Scientist: The target is an archaeal ArsR family transcriptional regulator.

Its sequence is: MEQKSLLLRLTGDMPLFRIIDFLVENKGMDFTKTDISEGAEISRASLFNCWKELELHGIVKVTRQFGKTKLYTLNSKSLITKRILDLEKALISEALEMASPDLDNNVPVKKGLLLNA

The starting minibinder is: NELEESLNKLIKKLLKNPKYSKKQKEKMKEKFDEHDYYMNKAKEGDESAADEMRKLAKEIAEIIGNPKLQDILKAAVNLLIIQYLD

Colleague: The structures and effects on binding are all predictions, presumably reasonable guesses, but not measurements.

Scientist: What happens with glutamine 70 to tryptophan and leucine 79 to aspartate, both in the binder's fourth helix?

Colleague: That candidate scores far below its parent, the starting design. Gln70 has no stable partner, but Leu79 rests against the target's Glu88, Lys89 and Ile92. Aspartate would put a negative charge beside Glu88 and remove hydrophobic surface. That is a plausible cause, though no reliable complex is predicted and the tryptophan may contribute.

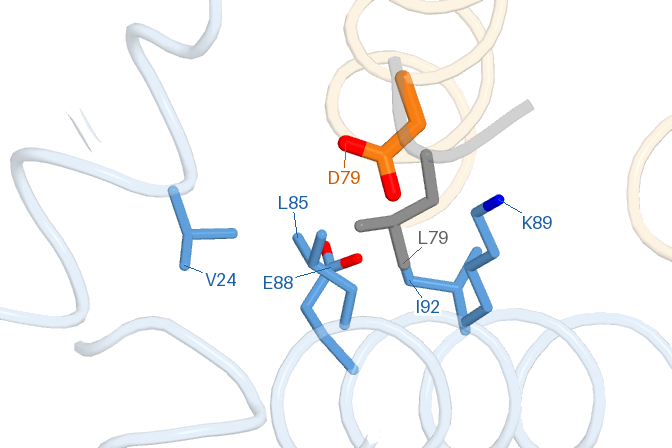
Leucine 79 to aspartate near target Glu88, Lys89 and Ile92, with the old side chain gray, the new one orange and target residues blue. Dashes in these pictures mark polar contacts in a single prediction; the description keeps to bonds found in a majority of the models.

Scientist: How about lysine 9 to tryptophan in the first helix, with asparagine 78 to tryptophan in the fourth?

Colleague: It scores about level with the parent, which stays. Trp9 lies against target Glu97 in place of a salt bridge. Trp78 keeps the hydrogen bond to the backbone of target Val24 and adds contact with Glu25 and Lys27. Gain and loss may cancel.

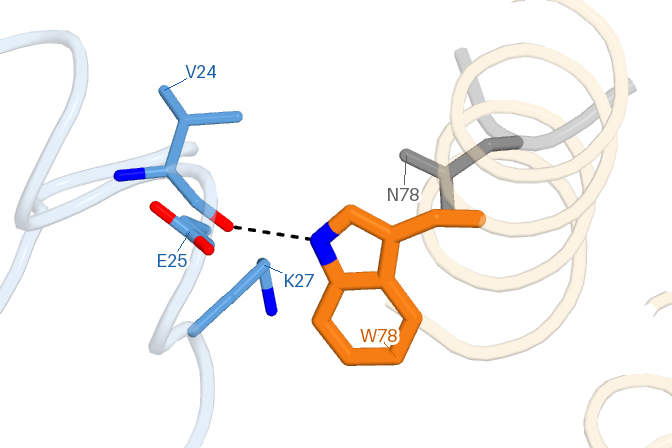
Asparagine 78 to tryptophan, with target Val24, Glu25 and Lys27.

Scientist: And lysine 68 to glycine with aspartate 71 to glutamine, early in the fourth helix?

Colleague: This outperforms the parent in silico and takes its place. Lys68 has no lasting contact, and Gly68 only grazes target Gln3, as does position 71 before and after. These contacts don't explain the gain.

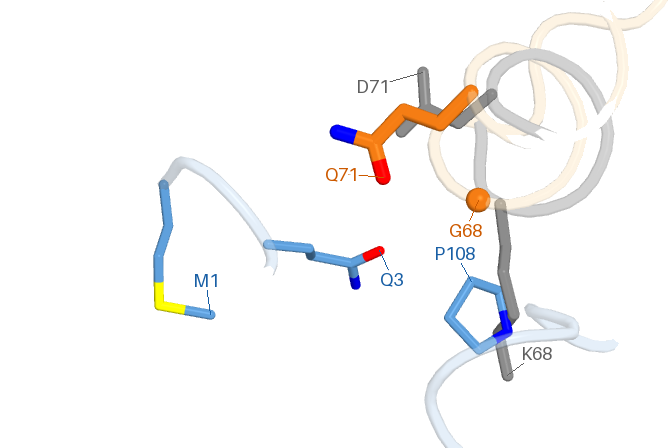
Lysine 68 to glycine and aspartate 71 to glutamine, with target Met1, Gln3 and Pro108.

Scientist: On that parent, what about leucine 3 to asparagine in the first helix and isoleucine 72 to leucine in the fourth?

Colleague: The pair underperforms in silico. Leu3 sits against target Ile92, whereas the polar Asn3 only brushes Lys89. Position 72 goes from touching the target's Ala95, Leu96 and Val107 to Ile92 and Ala95. The binder shifts, and its Ser6 leaves target Ser93 and Leu96. Either edit could be loosening the hydrophobic fit.

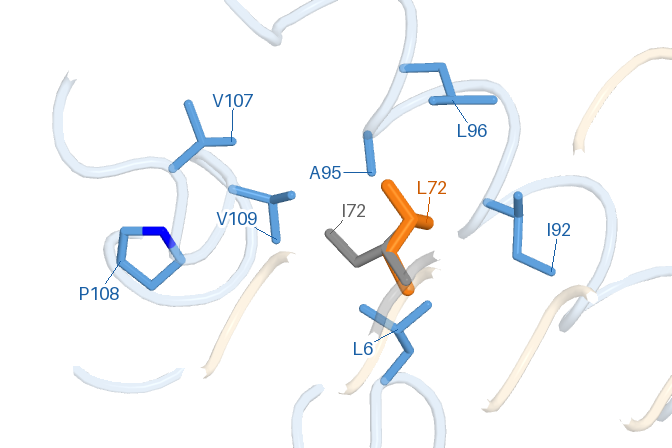
Isoleucine 72 to leucine, with target Ile92, Ala95, Leu96 and Val107.

Scientist: Lysine 9 to histidine, plus alanine 76 to tryptophan in the fourth helix?

Colleague: That scores below the parent. His9 loses the salt bridge to target Glu97. Trp76 presses on the target's Ile92 and Leu96, which alanine hardly reaches, but the binder moves and its Leu3 comes off Ile92. The ring may be too large for that space.

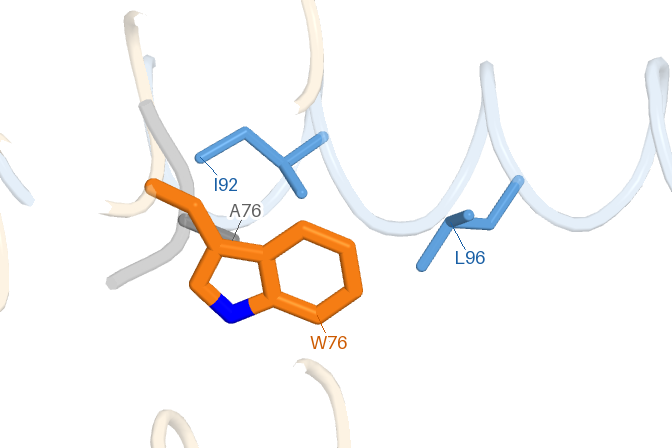
Alanine 76 to tryptophan, with target Ile92 and Leu96.

Scientist: What of leucine 69 to phenylalanine and isoleucine 82 to glutamine, at opposite ends of the fourth helix?

Colleague: They underperform heavily in silico. In the parent, Leu69 just reaches target Ala99, and Ile82 lies against target Lys27. The candidate has no dependable placement, so I can only suggest that the ring crowds its surroundings, or that glutamine suits lysine's hydrocarbon stem less well.

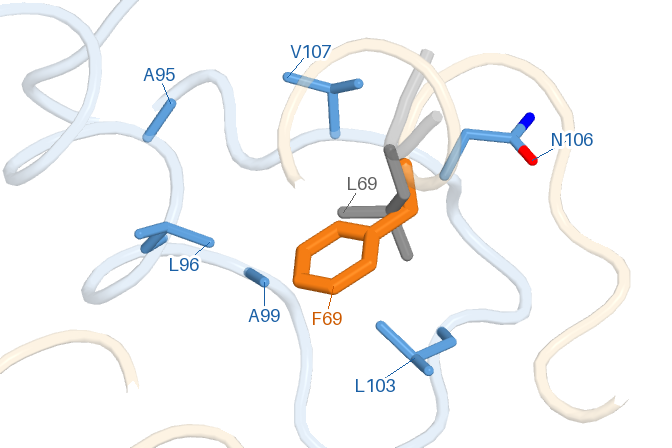
Leucine 69 to phenylalanine, with target Ala95, Leu96, Ala99 and Leu103.

Scientist: Suppose the edits are leucine 3 to isoleucine and asparagine 78 to methionine.

Colleague: Then the candidate scores below the parent. Position 3 moves from target Ile92 to Lys89. Met78 only skims the target's Val24 and Glu25, losing the backbone hydrogen bond. Asparagine and tryptophan side chains can donate that bond and methionine cannot, which may explain part of the drop.

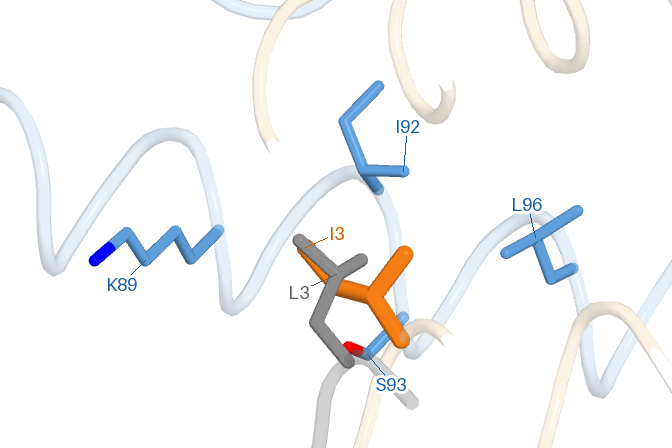
Leucine 3 to isoleucine, with target Lys89, Ile92, Ser93 and Leu96.

Scientist: How does leucine 14 to methionine, in the first helix, fare with alanine 76 to tryptophan?

Colleague: It scores far below the parent. Leu14 normally meets target Pro101, while Ala76 lightly touches target Ile92 and Leu96. The new arrangement is too uncertain to read. Both candidates with Trp76 fall behind, which suggests crowding, although neither isolates it.

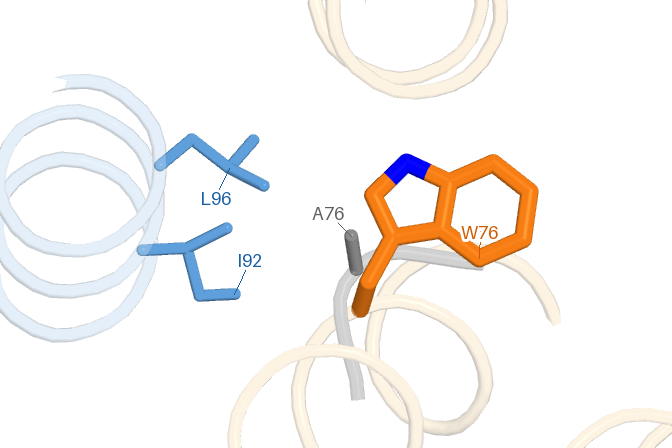
Alanine 76 to tryptophan beside target Ile92 and Leu96.

Scientist: And glutamate 26 to lysine in the binder's second helix, with glutamine 83 to leucine in the fourth?

Colleague: The result is roughly a tie, so neither is kept. Binder position 26 has no consistent contact either way. Gln83 hydrogen-bonds to target Lys89 and leans on it, while Leu83 scarcely meets it. The binder's Glu2 and Leu3 pick up that lysine, perhaps compensating.

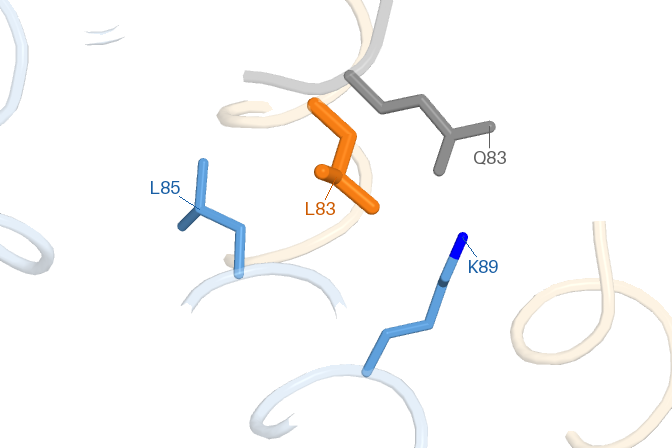
Glutamine 83 to leucine, with target Leu85 and Lys89.

Scientist: What about serine 6 to glutamate in the first helix, and aspartate 86 to glutamine at the binder's tail?

Colleague: That underperforms by a wide margin in silico. Ser6 nestles among the target's Ser93, Leu96 and Glu97, hydrogen-bonding to Glu97. Glu6 loses that bond and may repel the acid. The binder shifts, and its Lys9 loses its salt bridge too. Asp86 has a salt bridge to target Lys27 and a hydrogen bond to Ser76, but Gln86 makes only a backbone hydrogen bond with Lys27.

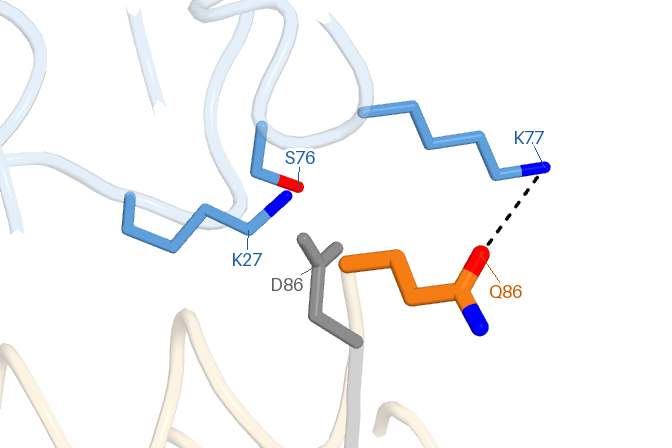
Aspartate 86 to glutamine, with target Lys27, Ser76 and Lys77.

Scientist: Serine 6 to phenylalanine, together with glutamine 83 to isoleucine?

Colleague: This one scores below the parent. Phe6 still covers target Ser93 and Leu96 but cannot hydrogen-bond to Glu97, and Ile83 loses hold of target Lys89. Again the binder moves and the Lys9 salt bridge goes. Since leucine seems tolerated at 83, I suspect the bulk at 6.

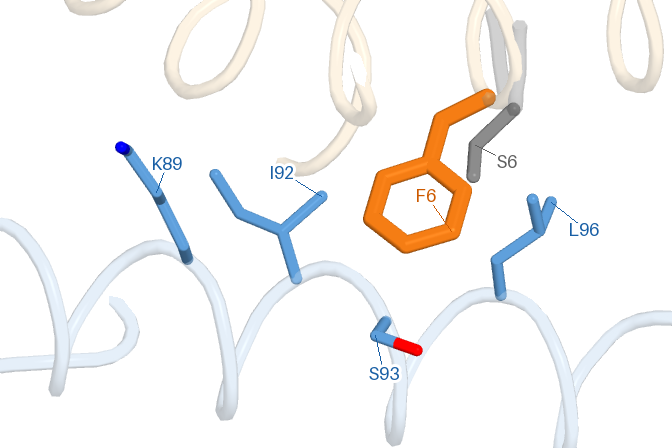
Serine 6 to phenylalanine near target Ser93 and Leu96, with the old binder laid onto the new pose.

Scientist: What do isoleucine 72 to serine and aspartate 86 to glutamate do?

Colleague: In silico, they underperform the parent. Ser72 keeps target Leu96 but gives up Ala95 and Val107, as might be expected of a small polar group on a hydrophobic patch. Glu86 preserves the salt bridge to target Lys27 without the bond to Ser76. Either loss could matter.

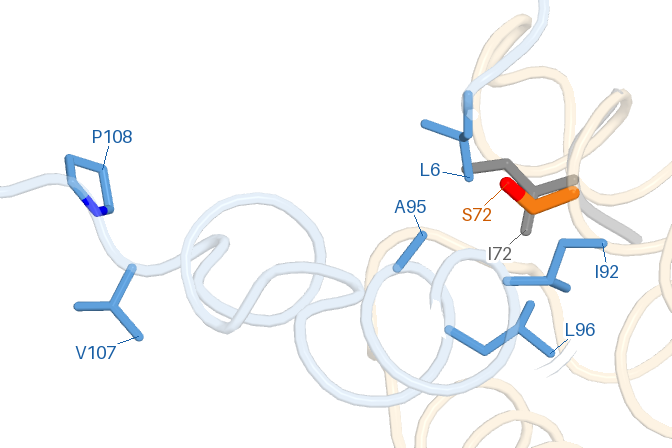
Isoleucine 72 to serine, with target Ala95, Leu96 and Val107.

Scientist: And alanine 75 to leucine, in the fourth helix, with aspartate 86 to glutamine?

Colleague: The candidate scores below the parent. Leu75 makes fuller contact with target Ile92 than alanine does, but Gln86 merely rests on target Ser76, with neither the hydrogen bond nor the Lys27 salt bridge. The added packing apparently doesn't offset that, or brings its own strain.

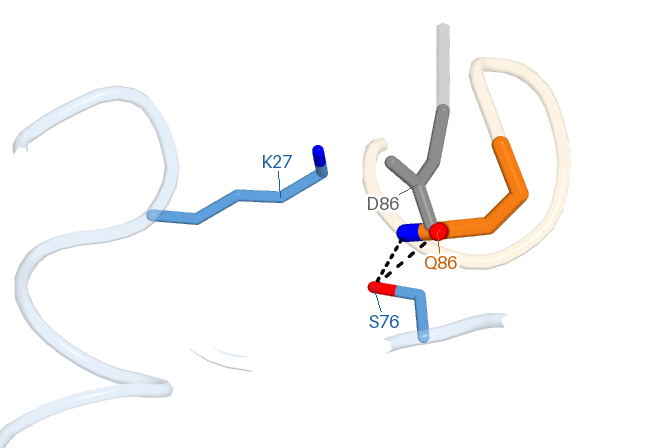
Aspartate 86 to glutamine, with target Lys27 and Ser76.

Scientist: What if leucine 79 to lysine accompanies aspartate 86 to glutamine?

Colleague: That underperforms in silico. Lys79 forms a salt bridge with target Glu88 and keeps Ile92, but leaves Lys89. The binder repositions, its Gln83 loses the hydrogen bond to that lysine, and Gln86 only grazes target Lys27 and Gly28. Candidates with either charge at 79 fall behind, so the site probably prefers a hydrophobic residue.

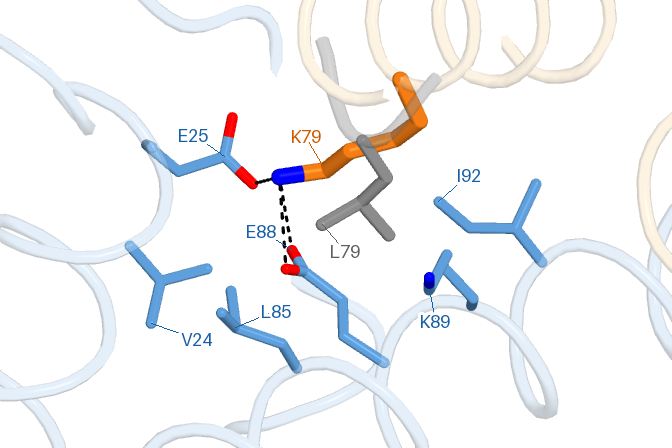
Leucine 79 to lysine, with target Glu88, Lys89 and Ile92.

Scientist: How about leucine 69 to isoleucine with aspartate 86 to glutamine?

Colleague: It scores on a par with the parent and isn't carried forward. Where Leu69 hardly meets target Ala99, Ile69 contacts Ala99, Ser100, Pro101 and Asn105. Gln86 lacks the salt bridge but here hydrogen-bonds to both target Lys27 and Ser76. Those bonds and the broader packing may make up for the missing charge.

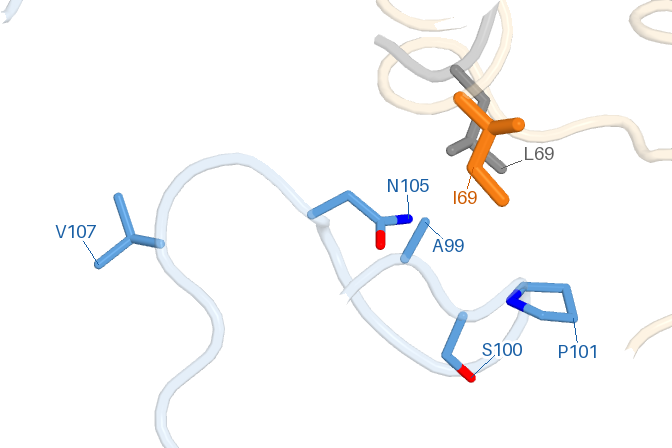
Leucine 69 to isoleucine, with target Ala99, Ser100, Pro101 and Asn105.

Scientist: Serine 6 to histidine and lysine 13 to histidine, both in the first helix?

Colleague: Together they score below the parent. His6 retains target Ser93 and Leu96 but not Glu97. Lys13 hydrogen-bonds to the target backbone at Glu97 and Ala99, whereas His13 lies against Ser100. The binder shifts and loses its Lys9 salt bridge, as with each larger residue at 6, so size there may be the trouble.

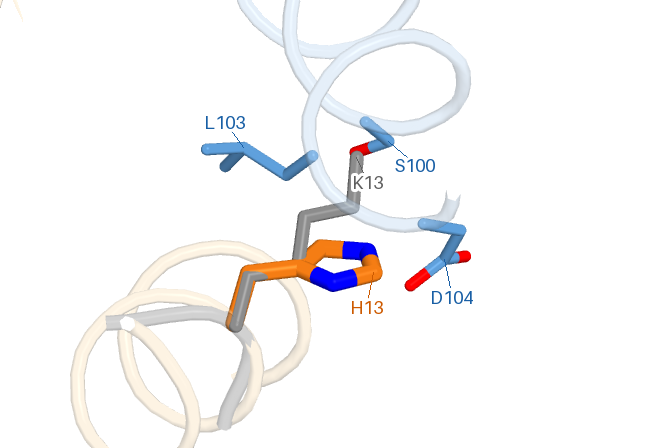
Lysine 13 to histidine near target Ser100, Leu103 and Asp104, with the old binder laid onto the new pose.

Scientist: What happens with lysine 13 to isoleucine and glutamine 83 to aspartate?

Colleague: This scores far above the parent, and both edits are carried forward. Ile13 exchanges the backbone hydrogen bonds for packing against target Ala99 and Ser100. Asp83 turns the hydrogen bond with target Lys89 into a salt bridge. The binder resettles, its Arg54 bonding to the backbone of target Lys27 and its Lys74 meeting target Glu25, while Leu3 moves from target Ile92 to Lys89. Charge pairing and nonpolar packing may both help, but their shares can't be separated.

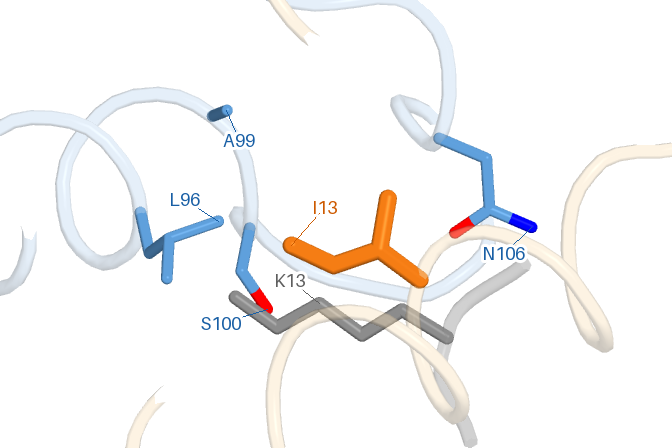
Lysine 13 to isoleucine near target Leu96, Ala99 and Ser100, with the old binder laid onto the new pose.

Scientist: From there, what about lysine 9 to isoleucine and alanine 76 to isoleucine?

Colleague: The candidate outperforms in silico and becomes the parent. By now Lys9 only brushes target Leu96 and Glu97, so there is no salt bridge to lose, and Ile9 settles onto Leu96. Ile76 sits against target Ile92, which alanine scarcely reaches. Isoleucine plausibly fills space that tryptophan overfills, though the parent differs and the edits come paired.

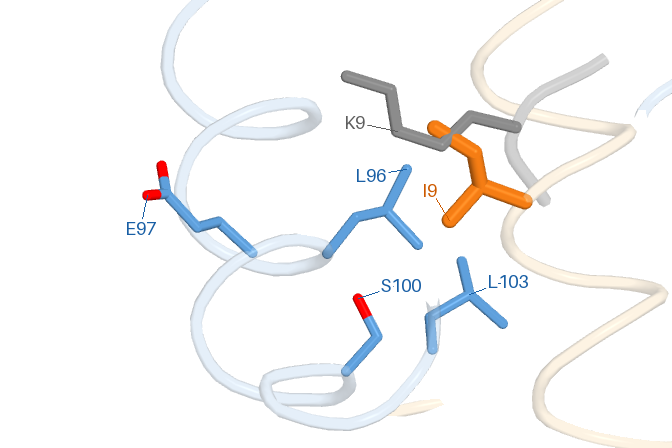
Lysine 9 to isoleucine, with target Leu96, Glu97, Ser100 and Leu103.

Scientist: And aspartate 36 to glutamate in the second helix, with lysine 74 to tyrosine in the fourth?

Colleague: That scores about the same, and the parent stays. Position 36 has no regular target partner in either form. Tyr74 gives up lysine's packing and salt bridge with target Glu25, suggesting that this pairing contributes little.

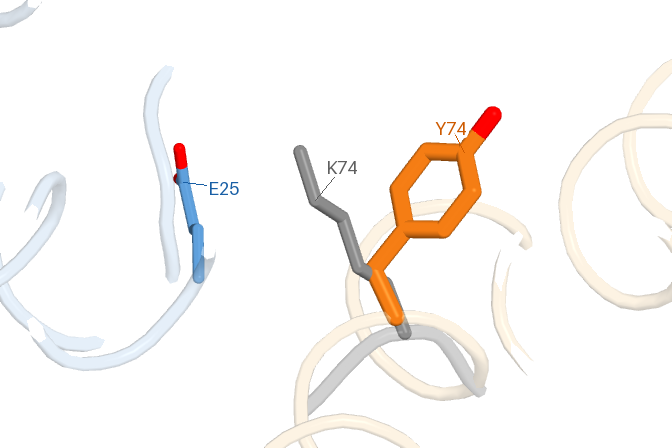
Lysine 74 to tyrosine, with target Glu25.

Scientist: Which design ranks highest overall?

Colleague: The one carrying Ile9, Ile13, Gly68, Gln71, Ile76 and Asp83. It scores far above the start, with a confidently predicted interface.

Its sequence is: NELEESLNILIKILLKNPKYSKKQKEKMKEKFDEHDYYMNKAKEGDESAADEMRKLAKEIAEIIGNPGLQQILKAIVNLLIIDYLD

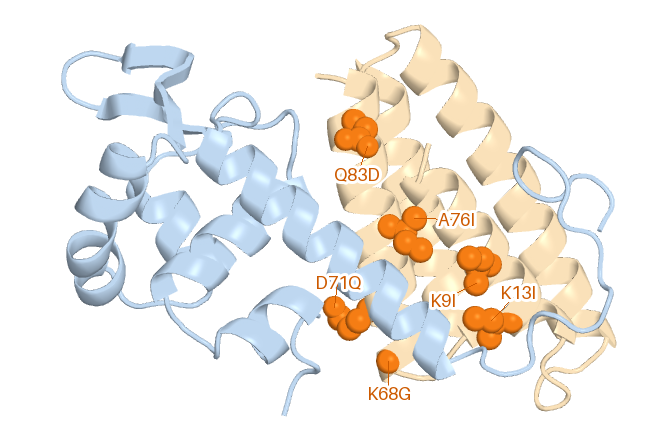
The final complex, with the target pale blue, the binder pale orange and side chains that differ from the start as orange spheres.

Scientist: So what does this target want from a binder?

Colleague: The predictions favor medium-sized aliphatic side chains along the target's stretch from Glu88 to Ser100. The binder's Ile9, Leu10 and Ile72 cover target Leu96, its Ala75 and Ile76 meet Ile92, its Ile13 reaches Ala99 and Ser100, and its Leu79 lies on Glu88 and Lys89. Nearby, binder Ile82 rests against target Val24, Lys27 and Leu85.

They also favor acids facing the target's lysines, with Asp83 at Lys89 and Asp86 at Lys27, while binder Arg54 donates hydrogen bonds to the target backbone at Glu25 and Lys27. Because the edits come in pairs, advice on single positions is inference, but the predictions lean against enlarging Ser6, placing tryptophan at 76, charging position 79, or making positions 72 and 82 polar.